Stepwise mutation of a two-helix minibinder against a coil containing protein from Achromobacter

The target was a coil containing protein from Achromobacter, and the sequence used may be one domain of it.

Target sequence: MAWAPLVLAAVGGVMQAKGQMDAGRSQQEAANFNAEQDEIEAAQTRQAYREQAEKIRRIGRAQASEARAAYSASGVSIGSGTPVLINEQIQNDTESDAYNTILTGNRRADALEAQAAISRRTGSSMATAGQRGATGSLLSTAGSTYSAWKKNQ

Starting binder sequence: RDDDIIIEIIETIIQLTVTIQNAGQTMARLEQRAQKTIKQVSKQTGGDPEVIRRVRRRLRSRYRRIQRRFQRRIDRLIDRLIRLID

Predicted complex (target, then binder):
Amino acid sequence: MAWAPLVLAAVGGVMQAKGQMDAGRSQQEAANFNAEQDEIEAAQTRQAYREQAEKIRRIGRAQASEARAAYSASGVSIGSGTPVLINEQIQNDTESDAYNTILTGNRRADALEAQAAISRRTGSSMATAGQRGATGSLLSTAGSTYSAWKKNQ
Amino acid sequence: RDDDIIIEIIETIIQLTVTIQNAGQTMARLEQRAQKTIKQVSKQTGGDPEVIRRVRRRLRSRYRRIQRRFQRRIDRLIDRLIRLID
């Protein structure tokens, strides 16, 4: 059959196009996997820092309780004056420390999420490059097939 | 006979090109919508990891299902071209 080599050549060009598309898609899948791992780590980081902030709050409550007990043991009223001011200072310092701990966790998680976004964009670009390569291979194959048809006219 | 074979090759290649272009556009839109949905769910749930994980799994399943639909269409067009050898 005089057309068998031409069909084989067309199949070869189409398989090359499929290979280019599949390679771009595979690269995107790898980049998306890496991005997901960074996103998971970001969530874990936020949780770890929230847990640390709760530990800070627990320590602050213990300090406030110890201060109240010390004043009560010395016969000082804990409802007015210096004991109230010291208790408020402990609470304010504790909440400031806990808040800054949470902010640090959020900032670090945001950096991981930014890295993940870059990975996803890079993977999308690789998939697009694969599609464009496949389109070029298909157009080249069509051009070769058309030239062979013209020669047989 | 020979002209019919060449015409079928060219037509199949054109259909493949359109299908690949449509797949690229569709999958890109689907990815962008998935990312927007994850952001909205995270905002609504305060970043609840379990809810986000479930939504990601559902969106990934839809993405793969549609991707497989395009792959089957591409495979059928390739098979059509291969049958010209037989």
């Amino acid at each position: 059959m005089a057309w068998a080599p031409l069909v084989l050549a067309a199949v070869g060009g189409v398989m090359q196009a499929k290979g280019q598309m599949d390679a771009g898609r595979s690269q995107q899948e790898a980049a998306n996997f890496n991005a997901e791992q960074d996103e998971i780590e970001a969530a874990q980081t936020r949780q770890a820092y929230r847990e640390q902030a709760e530990k800070i709050r627990r320590i602050g409550r213990a300090q406030a309780s110890e201060a109240r007990a010390a004043y009560s043991a010395s016969g000082v009223s804990i409802g007015s004056g210096t004991p109230v001011l010291i208790n408020e200072q402990i609470q304010n310092d504790t909440e400031s420390d806990a808040y800054n701990t949470i902010l640090t966790g959020n900032r670090r998680a945001d950096a991981l999420e930014a890295q993940a976004a870059i990975s996803r964009r890079t993977g999308s670009s690789m998939a697009t490059a694969g599609q464009r390569g496949a389109t070029g291979s298909l157009l080249s194959t069509a051009g070769s097939t058309y030239s062979a048809w013209k020669k047989n006219q | 006979r020979d002209d019919d074979i060449i015409i079928e090759i060219i037509e199949t290649i054109i259909q493949l090109t359109v299908t690949i272009q449509n797949a690229g556009q569709t999958m890109a839109r689907l990815e962008q919508r998935a990312q927007k949905t994850i952001k909205q769910v995270s905002k609504q749930t305060g970043g609840d990891p379990e809810v986000i994980r479930r939504v990601r799994r559902r969106l990934r399943s839809r993405y793969r299902r549609i991707q497989r639909r395009f792959q089957r269409r591409i495979d059928r067009l390739i098979d059509r071209l291969i049958r010209l050898i037989d």

Both the complex structures and the verdicts on binding came from computation, with no laboratory measurement behind either, so whether any of these designs really binds is unknown.

The first step was A23S, near the middle of the binder's first helix. Ala23 had made no steady contact with the target. It was through A23S that the binder was modified, and its predicted affinity for the target rose by a large margin. The new Ser23 came only loosely near target Arg25. Elsewhere, binder Gln35 now packed against target Arg120 and binder Arg56 against target Glu36, while the hydrogen bond from binder Asp2 to target Trp3 was lost. These modest contacts do not explain so large a gain. A23S was carried forward, and the design bearing it became the parent, the best design so far, from which the next variant was made.

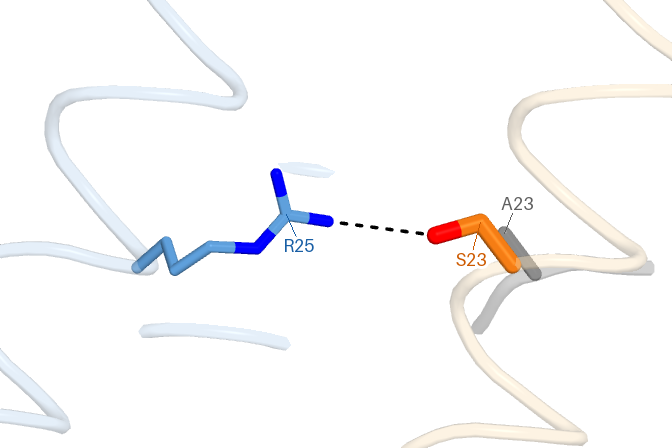
Close-up of A23S beside target Arg25, with the old side chain in gray, the new one in orange and the target's residues in blue. These views use one predicted model apiece and draw its polar contacts as dashes; some don't hold up in repeat predictions, and the text doesn't count them.

The second step combined I5V, E31Q and Q35F in the first helix with I82D in the second. In the parent, Ile5 packed on target Trp3, Glu31 hydrogen-bonded to target Asn32 and formed a salt bridge with target Arg120, Gln35 lay against Arg120, and Ile82 packed on target Val11. As far as binding the target went, the combination was predicted to be strongly detrimental, and the parent was kept. The model gave no trustworthy placement of the variant, so its new contacts cannot be described. A likely contributor was I82D, which put a negative charge where a nonpolar side chain had met Val11, but the four mutations were not separated.

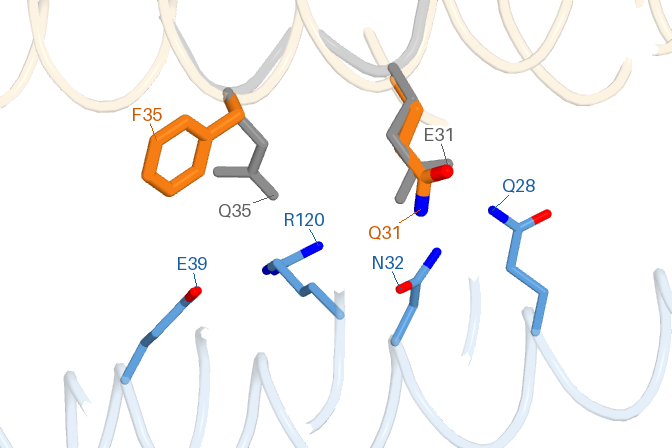
Close-up of E31Q and Q35F, laid onto the earlier design's pose, with target Gln28, Asn32, Glu39 and Arg120.

The third step brought together L16K and I20V in the first helix and L81F and L84F in the second. Leu16 had packed on target Val14 and Leu138, Ile20 on target Met21 and Gln131, Leu81 on Val14, and Leu84 on target Val7. Taken together, the four mutations appeared, in the prediction, to disfavor binding strongly, and the parent stayed unchanged. Again no reliable interface was modelled. L16K may have contributed, since it set a charged side chain against nonpolar target residues, though the blame cannot be assigned to it alone.

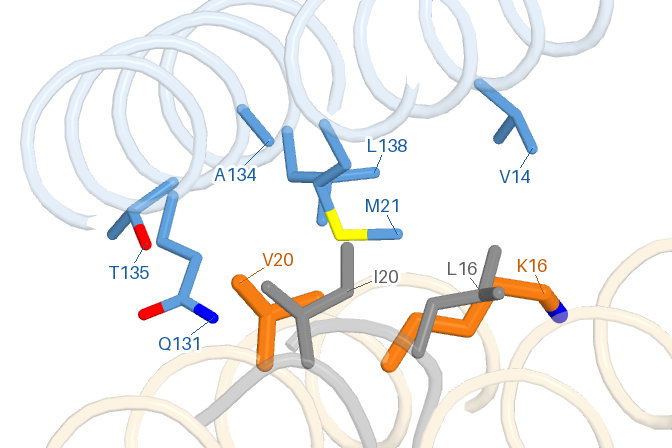
Close-up of L16K and I20V with target Val14, Met21, Gln131, Ala134, Thr135 and Leu138.

The fourth step was E11S, in the first helix, at a position with no steady target contact. Basically, E11S pushed predicted binding nowhere, and it was not carried forward. Ser11 also made no steady contact. Binder Ile6 lost its packing on target Leu6, but the overall prediction hardly moved. The likely reason is simply that residue 11 did not take part in the interface.

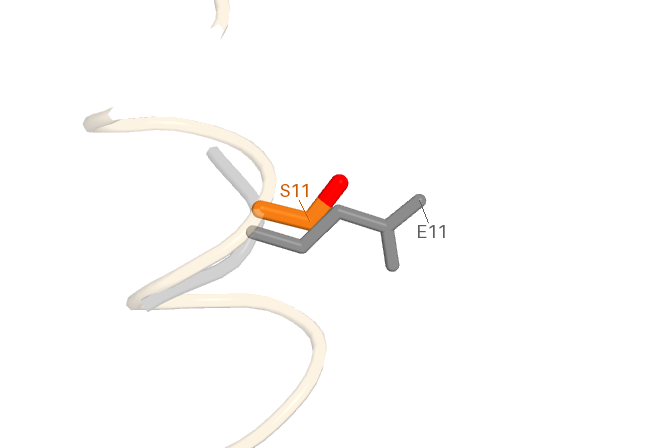
Close-up of E11S, where no target residue is close enough to be drawn.

The fifth step joined R1I, D3Y, E31D and Q35M. Arg1, in the loop before the first helix, had only a loose contact with target Trp3. Asp3 hydrogen-bonded to target Trp149, Glu31 held its bonds to target Asn32 and Arg120, and Gln35 packed on Arg120. Logged R1I, D3Y, E31D and Q35M. Predicted affinity for the target: much worsened. The parent was retained. No dependable pose emerged from which to read new contacts. Losing the polar partner of Trp149 through D3Y may have mattered, but the combination does not show which mutation did the damage.

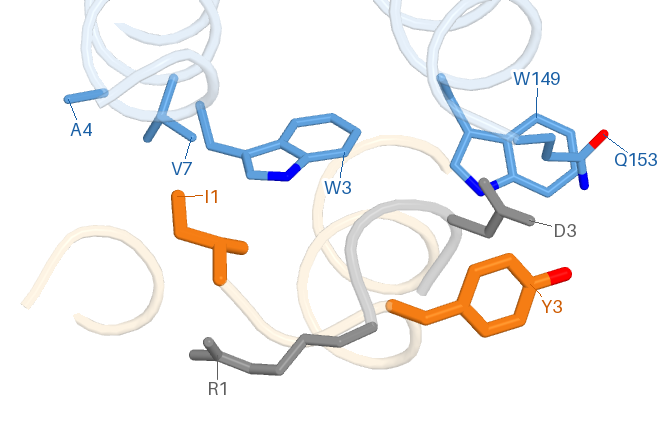
Close-up of R1I and D3Y with target Trp3, Ala4, Val7, Trp149 and Gln153.

The sixth step combined G24E and E31R in the first helix with R56H and L81I in the second. Gly24 had a slight contact with target Gln131, and Glu31 bonded to target Asn32 and Arg120. Arg56 packed on target Glu36 and formed a salt bridge with target Glu39, while Leu81 packed on target Val14. It was through these four mutations that the binder was modified, and its predicted affinity for the target fell. The parent remained in place. Glu24 now packed on Gln131, Arg31 moved onto target Gln28, and His56 touched Glu36 and target Ile40 and hydrogen-bonded to Glu39. Ile81 kept only weak contacts with target Val7, Val11 and Val14. The exchange of the Arg56 salt bridge for a hydrogen bond may have cost something, but no single mutation can be held responsible.

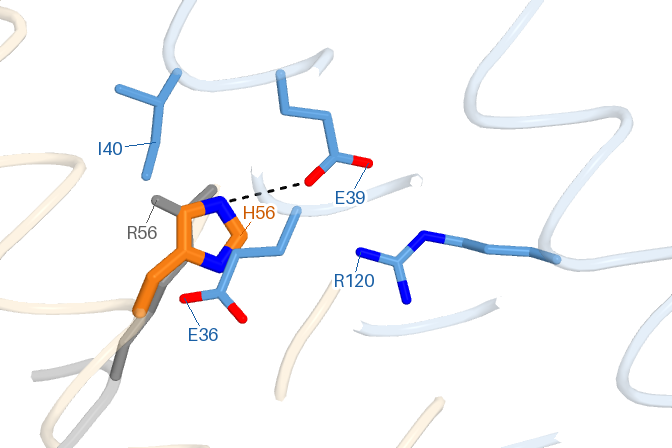
Close-up of R56H with target Glu36, Glu39, Ile40 and Arg120.

The seventh step united I13V and E31F in the first helix with D75G and L81K in the second. Ile13 had packed on target Leu138, Thr141 and Ala142, Glu31 had paired with Arg120, Asp75 had lain loosely near target Lys18, and Leu81 had packed on Val14. As far as binding the target went, this set was predicted to be strongly detrimental, and the parent was kept. The modelled complex was too uncertain to give contacts. L81K plausibly contributed by placing a charge opposite nonpolar Val14, although the other three mutations were present as well.

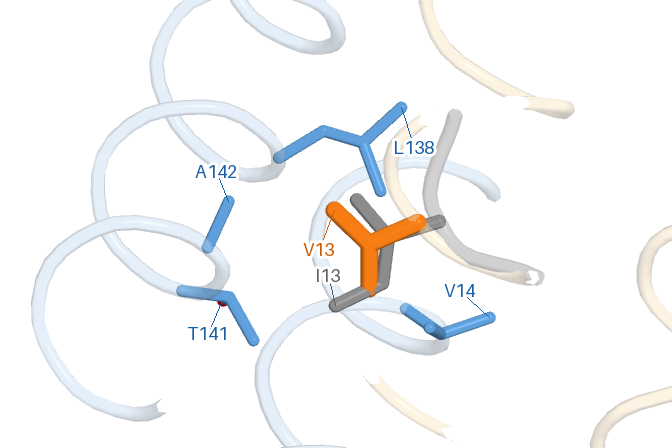
Close-up of I13V with target Val14, Leu138, Thr141 and Ala142.

The eighth step was Q21N, in the first helix, where Gln21 had a slight contact with target Thr135. Taken on its own, Q21N appeared to be binding-neutral in the prediction, and the parent was not replaced. Asn21 kept the same slight contact. Both side chains end in an amide, and the shorter one probably changed little because the contact was weak to begin with.

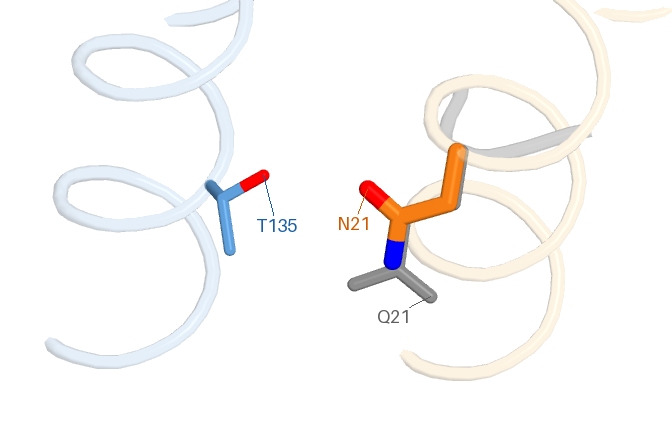
Close-up of Q21N with target Thr135.

The ninth step was G24A, in the first helix, where Gly24 lay close to target Gln131 with little contact. Basically, G24A pushed predicted binding downward, and the parent was kept. Ala24 packed on Gln131, but binder Ile20 lost its own packing on that residue. The added methyl group may have crowded a place that suited glycine.

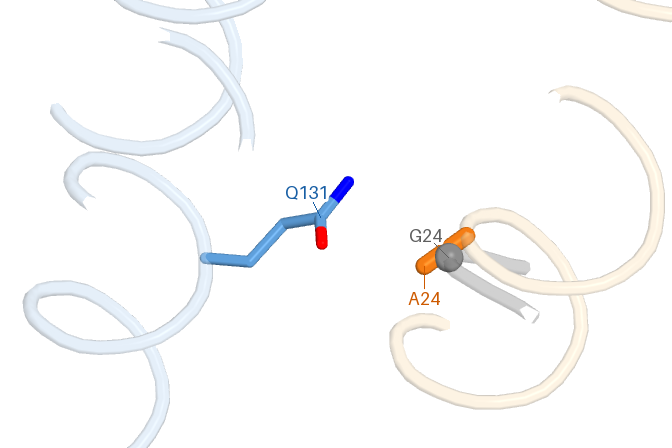
Close-up of G24A with target Gln131.

The tenth step was E31D, in the first helix, where Glu31 hydrogen-bonded to target Asn32 and formed a salt bridge with target Arg120. Logged E31D. Predicted affinity for the target: maintained. The mutation was not carried forward. Asp31 only grazed Asn32 and Arg120, probably because its side chain is shorter. Binder Asp3 gained a hydrogen bond to target Gln153, and Ile20 lost its packing on Gln131. The salt bridge at position 31 therefore did not seem essential to the prediction.

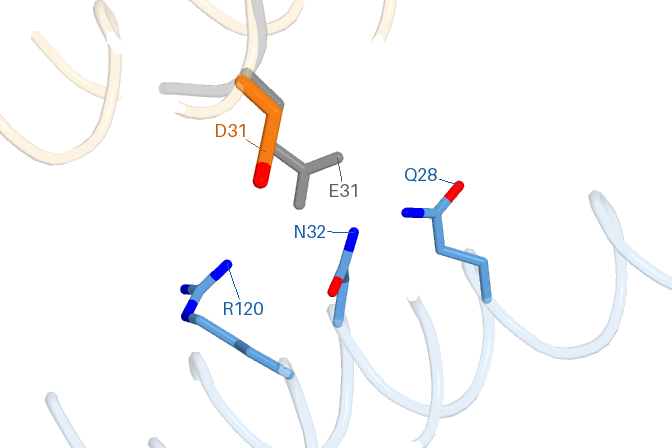
Close-up of E31D with target Gln28, Asn32 and Arg120.

The eleventh step combined I6L, T17V and S23Q in the first helix with Q71R in the second. Ile6 packed on target Leu6, Thr145 and Trp149, Thr17 lay loosely by target Thr135 and Leu138, Ser23 was near target Arg25, and Gln71 hydrogen-bonded to target Asp22. It was through these four mutations that the binder was modified, and its predicted affinity for the target held steady. The parent was unchanged. Leu6 packed on Thr145, target Tyr146 and Trp149, Val17 on Leu138, and Gln23 on Arg25, whereas Arg71 had no steady contact. Binder Ile10 also gained packing on target Ala142. The added packing may have offset the lost hydrogen bond, but the separate effects are unknown.

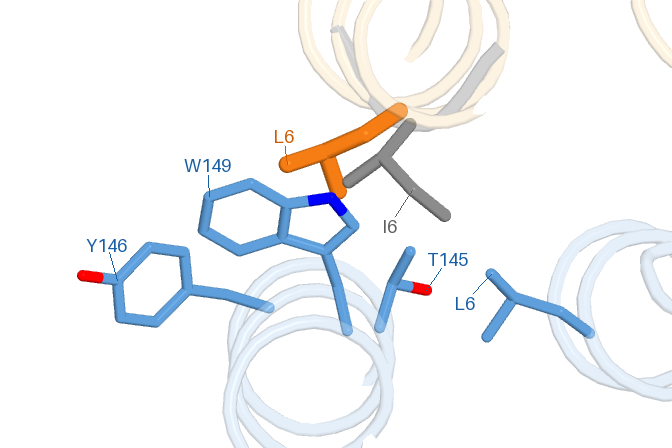
Close-up of I6L with target Leu6, Thr145, Tyr146 and Trp149.

The twelfth step was I6M, at the same first-helix position, where Ile6 packed on target Leu6, Thr145 and Trp149. As far as binding the target went, I6M was predicted to be neutral, and the parent kept its isoleucine. Met6 packed on Trp149 alone, while binder Ile10 gained contact with target Ala142. Methionine is also largely nonpolar, which probably let it serve beside the tryptophan.

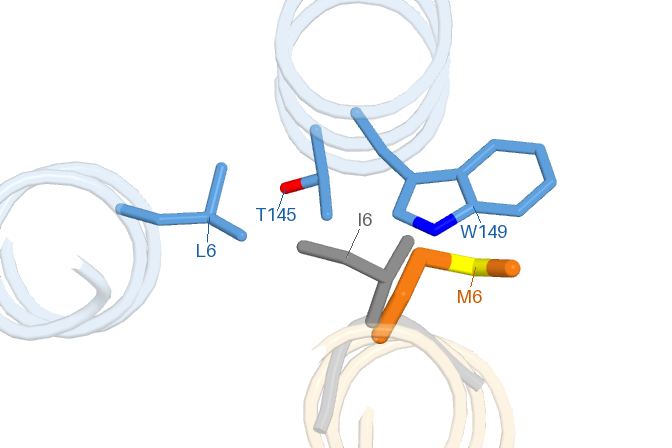
Close-up of I6M with target Leu6, Thr145 and Trp149.

The thirteenth step was I85V, near the end of the second helix, where Ile85 packed on target Val7 and Leu8. Taken on its own, I85V appeared to be binding-neutral in the prediction, and it was not adopted. Val85 packed on the same two residues. Valine is slightly smaller but equally nonpolar, which probably explains the small effect.

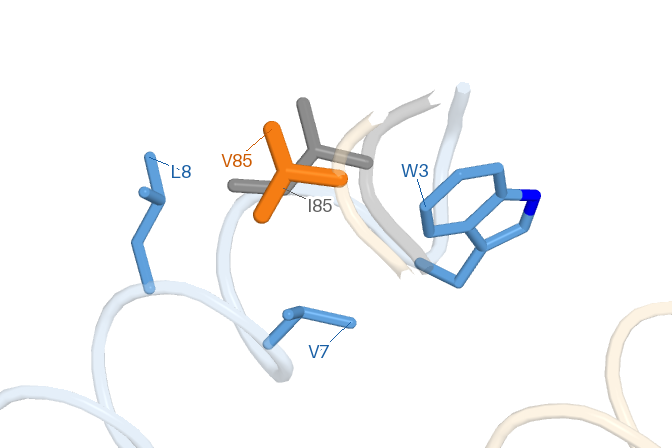
Close-up of I85V with target Trp3, Val7 and Leu8.

The fourteenth step joined Q35R in the first helix with R64K, I82V and L84Q in the second. Gln35 packed on target Arg120, Arg64 formed a salt bridge with target Glu29, Ile82 packed on target Val11, and Leu84 on target Val7. Basically, the combination pushed predicted binding sharply downward, and the parent stood. Arg35 and Lys64 kept only faint contacts with Arg120 and Glu29, while Val82 and Gln84 still packed on Val11 and Val7. Binder Asp2 regained its hydrogen bond to target Trp3 and Leu81 gained Val11, but Ile9, Ile13 and Leu16 lost packing on target Thr145, Thr141 and Leu138 respectively. Q35R brought like charges together at Arg120, a possible contributor that was not tested alone.

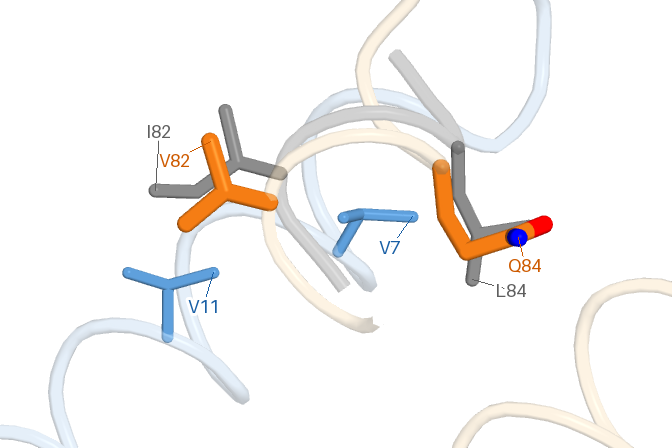
Close-up of I82V and L84Q with target Val7 and Val11.

The fifteenth step combined D2P, I20T and Q25N in the first helix with L81F in the second. Asp2 was loosely placed by target Trp3, Ile20 packed on target Met21 and Gln131, Gln25 had no steady contact, and Leu81 packed on target Val14. Logged D2P, I20T, Q25N and L81F. Predicted affinity for the target: improved. All four were carried forward alongside A23S, giving a new parent. The binder shifted on the target. Pro2 stayed loosely by Trp3, Thr20 packed on Gln131, Ala134, Thr135 and Leu138, Asn25 hydrogen-bonded to target Arg132, and Phe81 packed on Ala10, Val11 and Val14. Binder Ile6 now met Trp3 instead of Leu6, and Ile7 and Ile10 packed on target Trp149, while Asp3 lost its hydrogen bond to Trp149 and Ile5 its packing on Trp3. The larger aromatic ring at 81 may have helped cover the nonpolar surface, but the gain belongs to the combination.

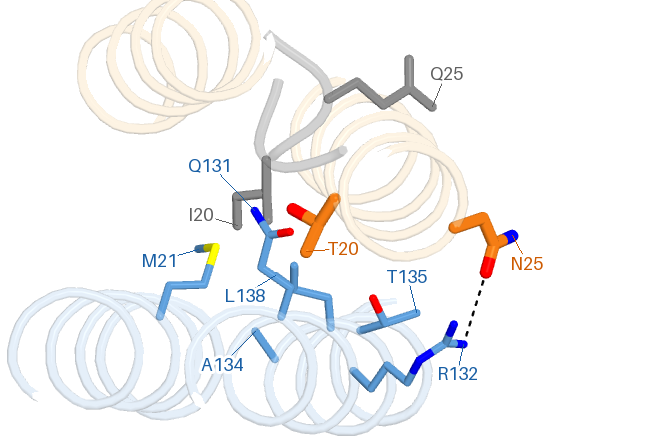
Close-up of I20T and Q25N with target Met21, Gln131, Arg132, Ala134, Thr135 and Leu138.

The sixteenth step was P49H, at the start of the second helix, where Pro49 had no steady target contact. It was through P49H that the binder was modified, and its predicted affinity for the target held steady. The parent kept its proline. His49 hydrogen-bonded to target Asp110, but this added polar contact brought no clear predicted benefit, and the contacts do not show why.

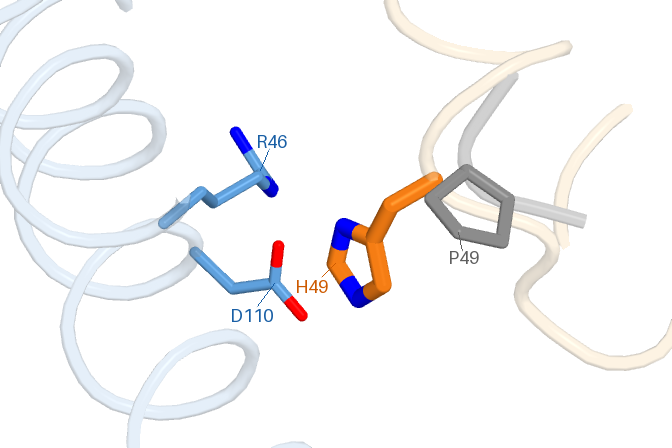
Close-up of P49H with target Arg46 and Asp110.

The seventeenth step was Y63R, in the second helix, where Tyr63 hydrogen-bonded to target Gln28 and packed on target Ser124. As far as binding the target went, Y63R was predicted to be detrimental, and the parent was kept. Arg63 only skimmed Ser124. The hydrogen bond from binder Asn25 to Arg132 and the salt bridge from binder Arg60 to Glu39 were also lost. Arginine lacks the aromatic ring of tyrosine, which may be why the packing weakened.

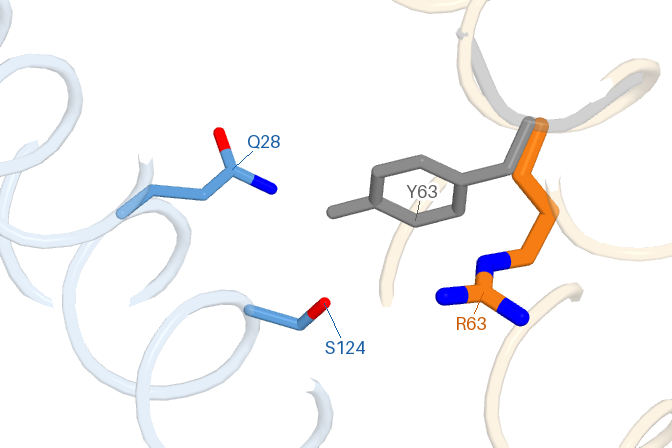
Close-up of Y63R with target Gln28 and Ser124.

The eighteenth step was Q71E, in the second helix, where Gln71 packed on target Arg25. Taken on its own, Q71E appeared to be binding-neutral in the prediction, and it was not carried forward. Glu71 formed a salt bridge with Arg25, and binder Gln67 gained packing on the same residue. The opposite charges suited each other, but any benefit was probably small or offset elsewhere.

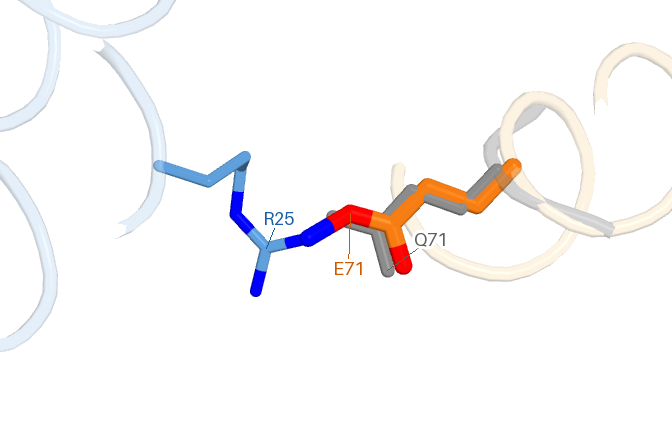
Close-up of Q71E with target Arg25.

The best design overall was therefore the parent from the fifteenth step, carrying D2P, I20T, A23S, Q25N and L81F. It was predicted to bind far better than the starting design, with a confidently modelled interface.

Final binder sequence: RPDDIIIEIIETIIQLTVTTQNSGNTMARLEQRAQKTIKQVSKQTGGDPEVIRRVRRRLRSRYRRIQRRFQRRIDRLIDRFIRLID

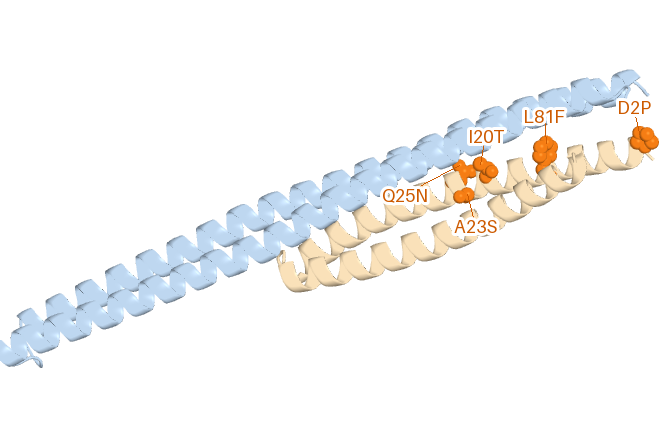
The whole final complex, with the target in pale blue, the binder in pale orange and the side chains that differ from the start as orange spheres.

Overall, the predictions favored a binder whose two helices laid nonpolar side chains along the target's nonpolar helical surface. In the first helix, Ile6, Ile7, Ile10, Ile13 and Leu16 carried this contact, against target residues including Trp3, Trp149, Ala142 and Leu138. In the second, Ile74, Ile78, Phe81 and Ile85 did so, with Phe81 set against Ala10, Val11 and Val14. Position 6 accepted methionine and position 85 accepted valine, so nonpolar character seemed to matter more there than exact shape. Phenylalanine at 81 remains a qualified choice, because it appeared in both a favorable and an unfavorable combination.

Around this nonpolar strip, the predictions favored small or polar residues in the middle of the first helix. Ser23 was the clearest single gain, and in the final model it hydrogen-bonded to target Gln131. Thr20 and Asn25 suited the final design, though their separate contributions are unknown. Gly24 was best left without a side chain, since even alanine was unfavorable. In the second helix, Tyr63 was worth keeping for its contacts with Gln28 and Ser124, and Arg60 for its salt bridge with Glu39.

The predictions advised against arginine at 63. They also gave reason for caution about charged residues at 16, 81 and 82, which face nonpolar target residues, although those changes were tested only in combinations. New polar contacts at the edges, such as those of His49 and Glu71, were tolerated but brought no clear predicted gain.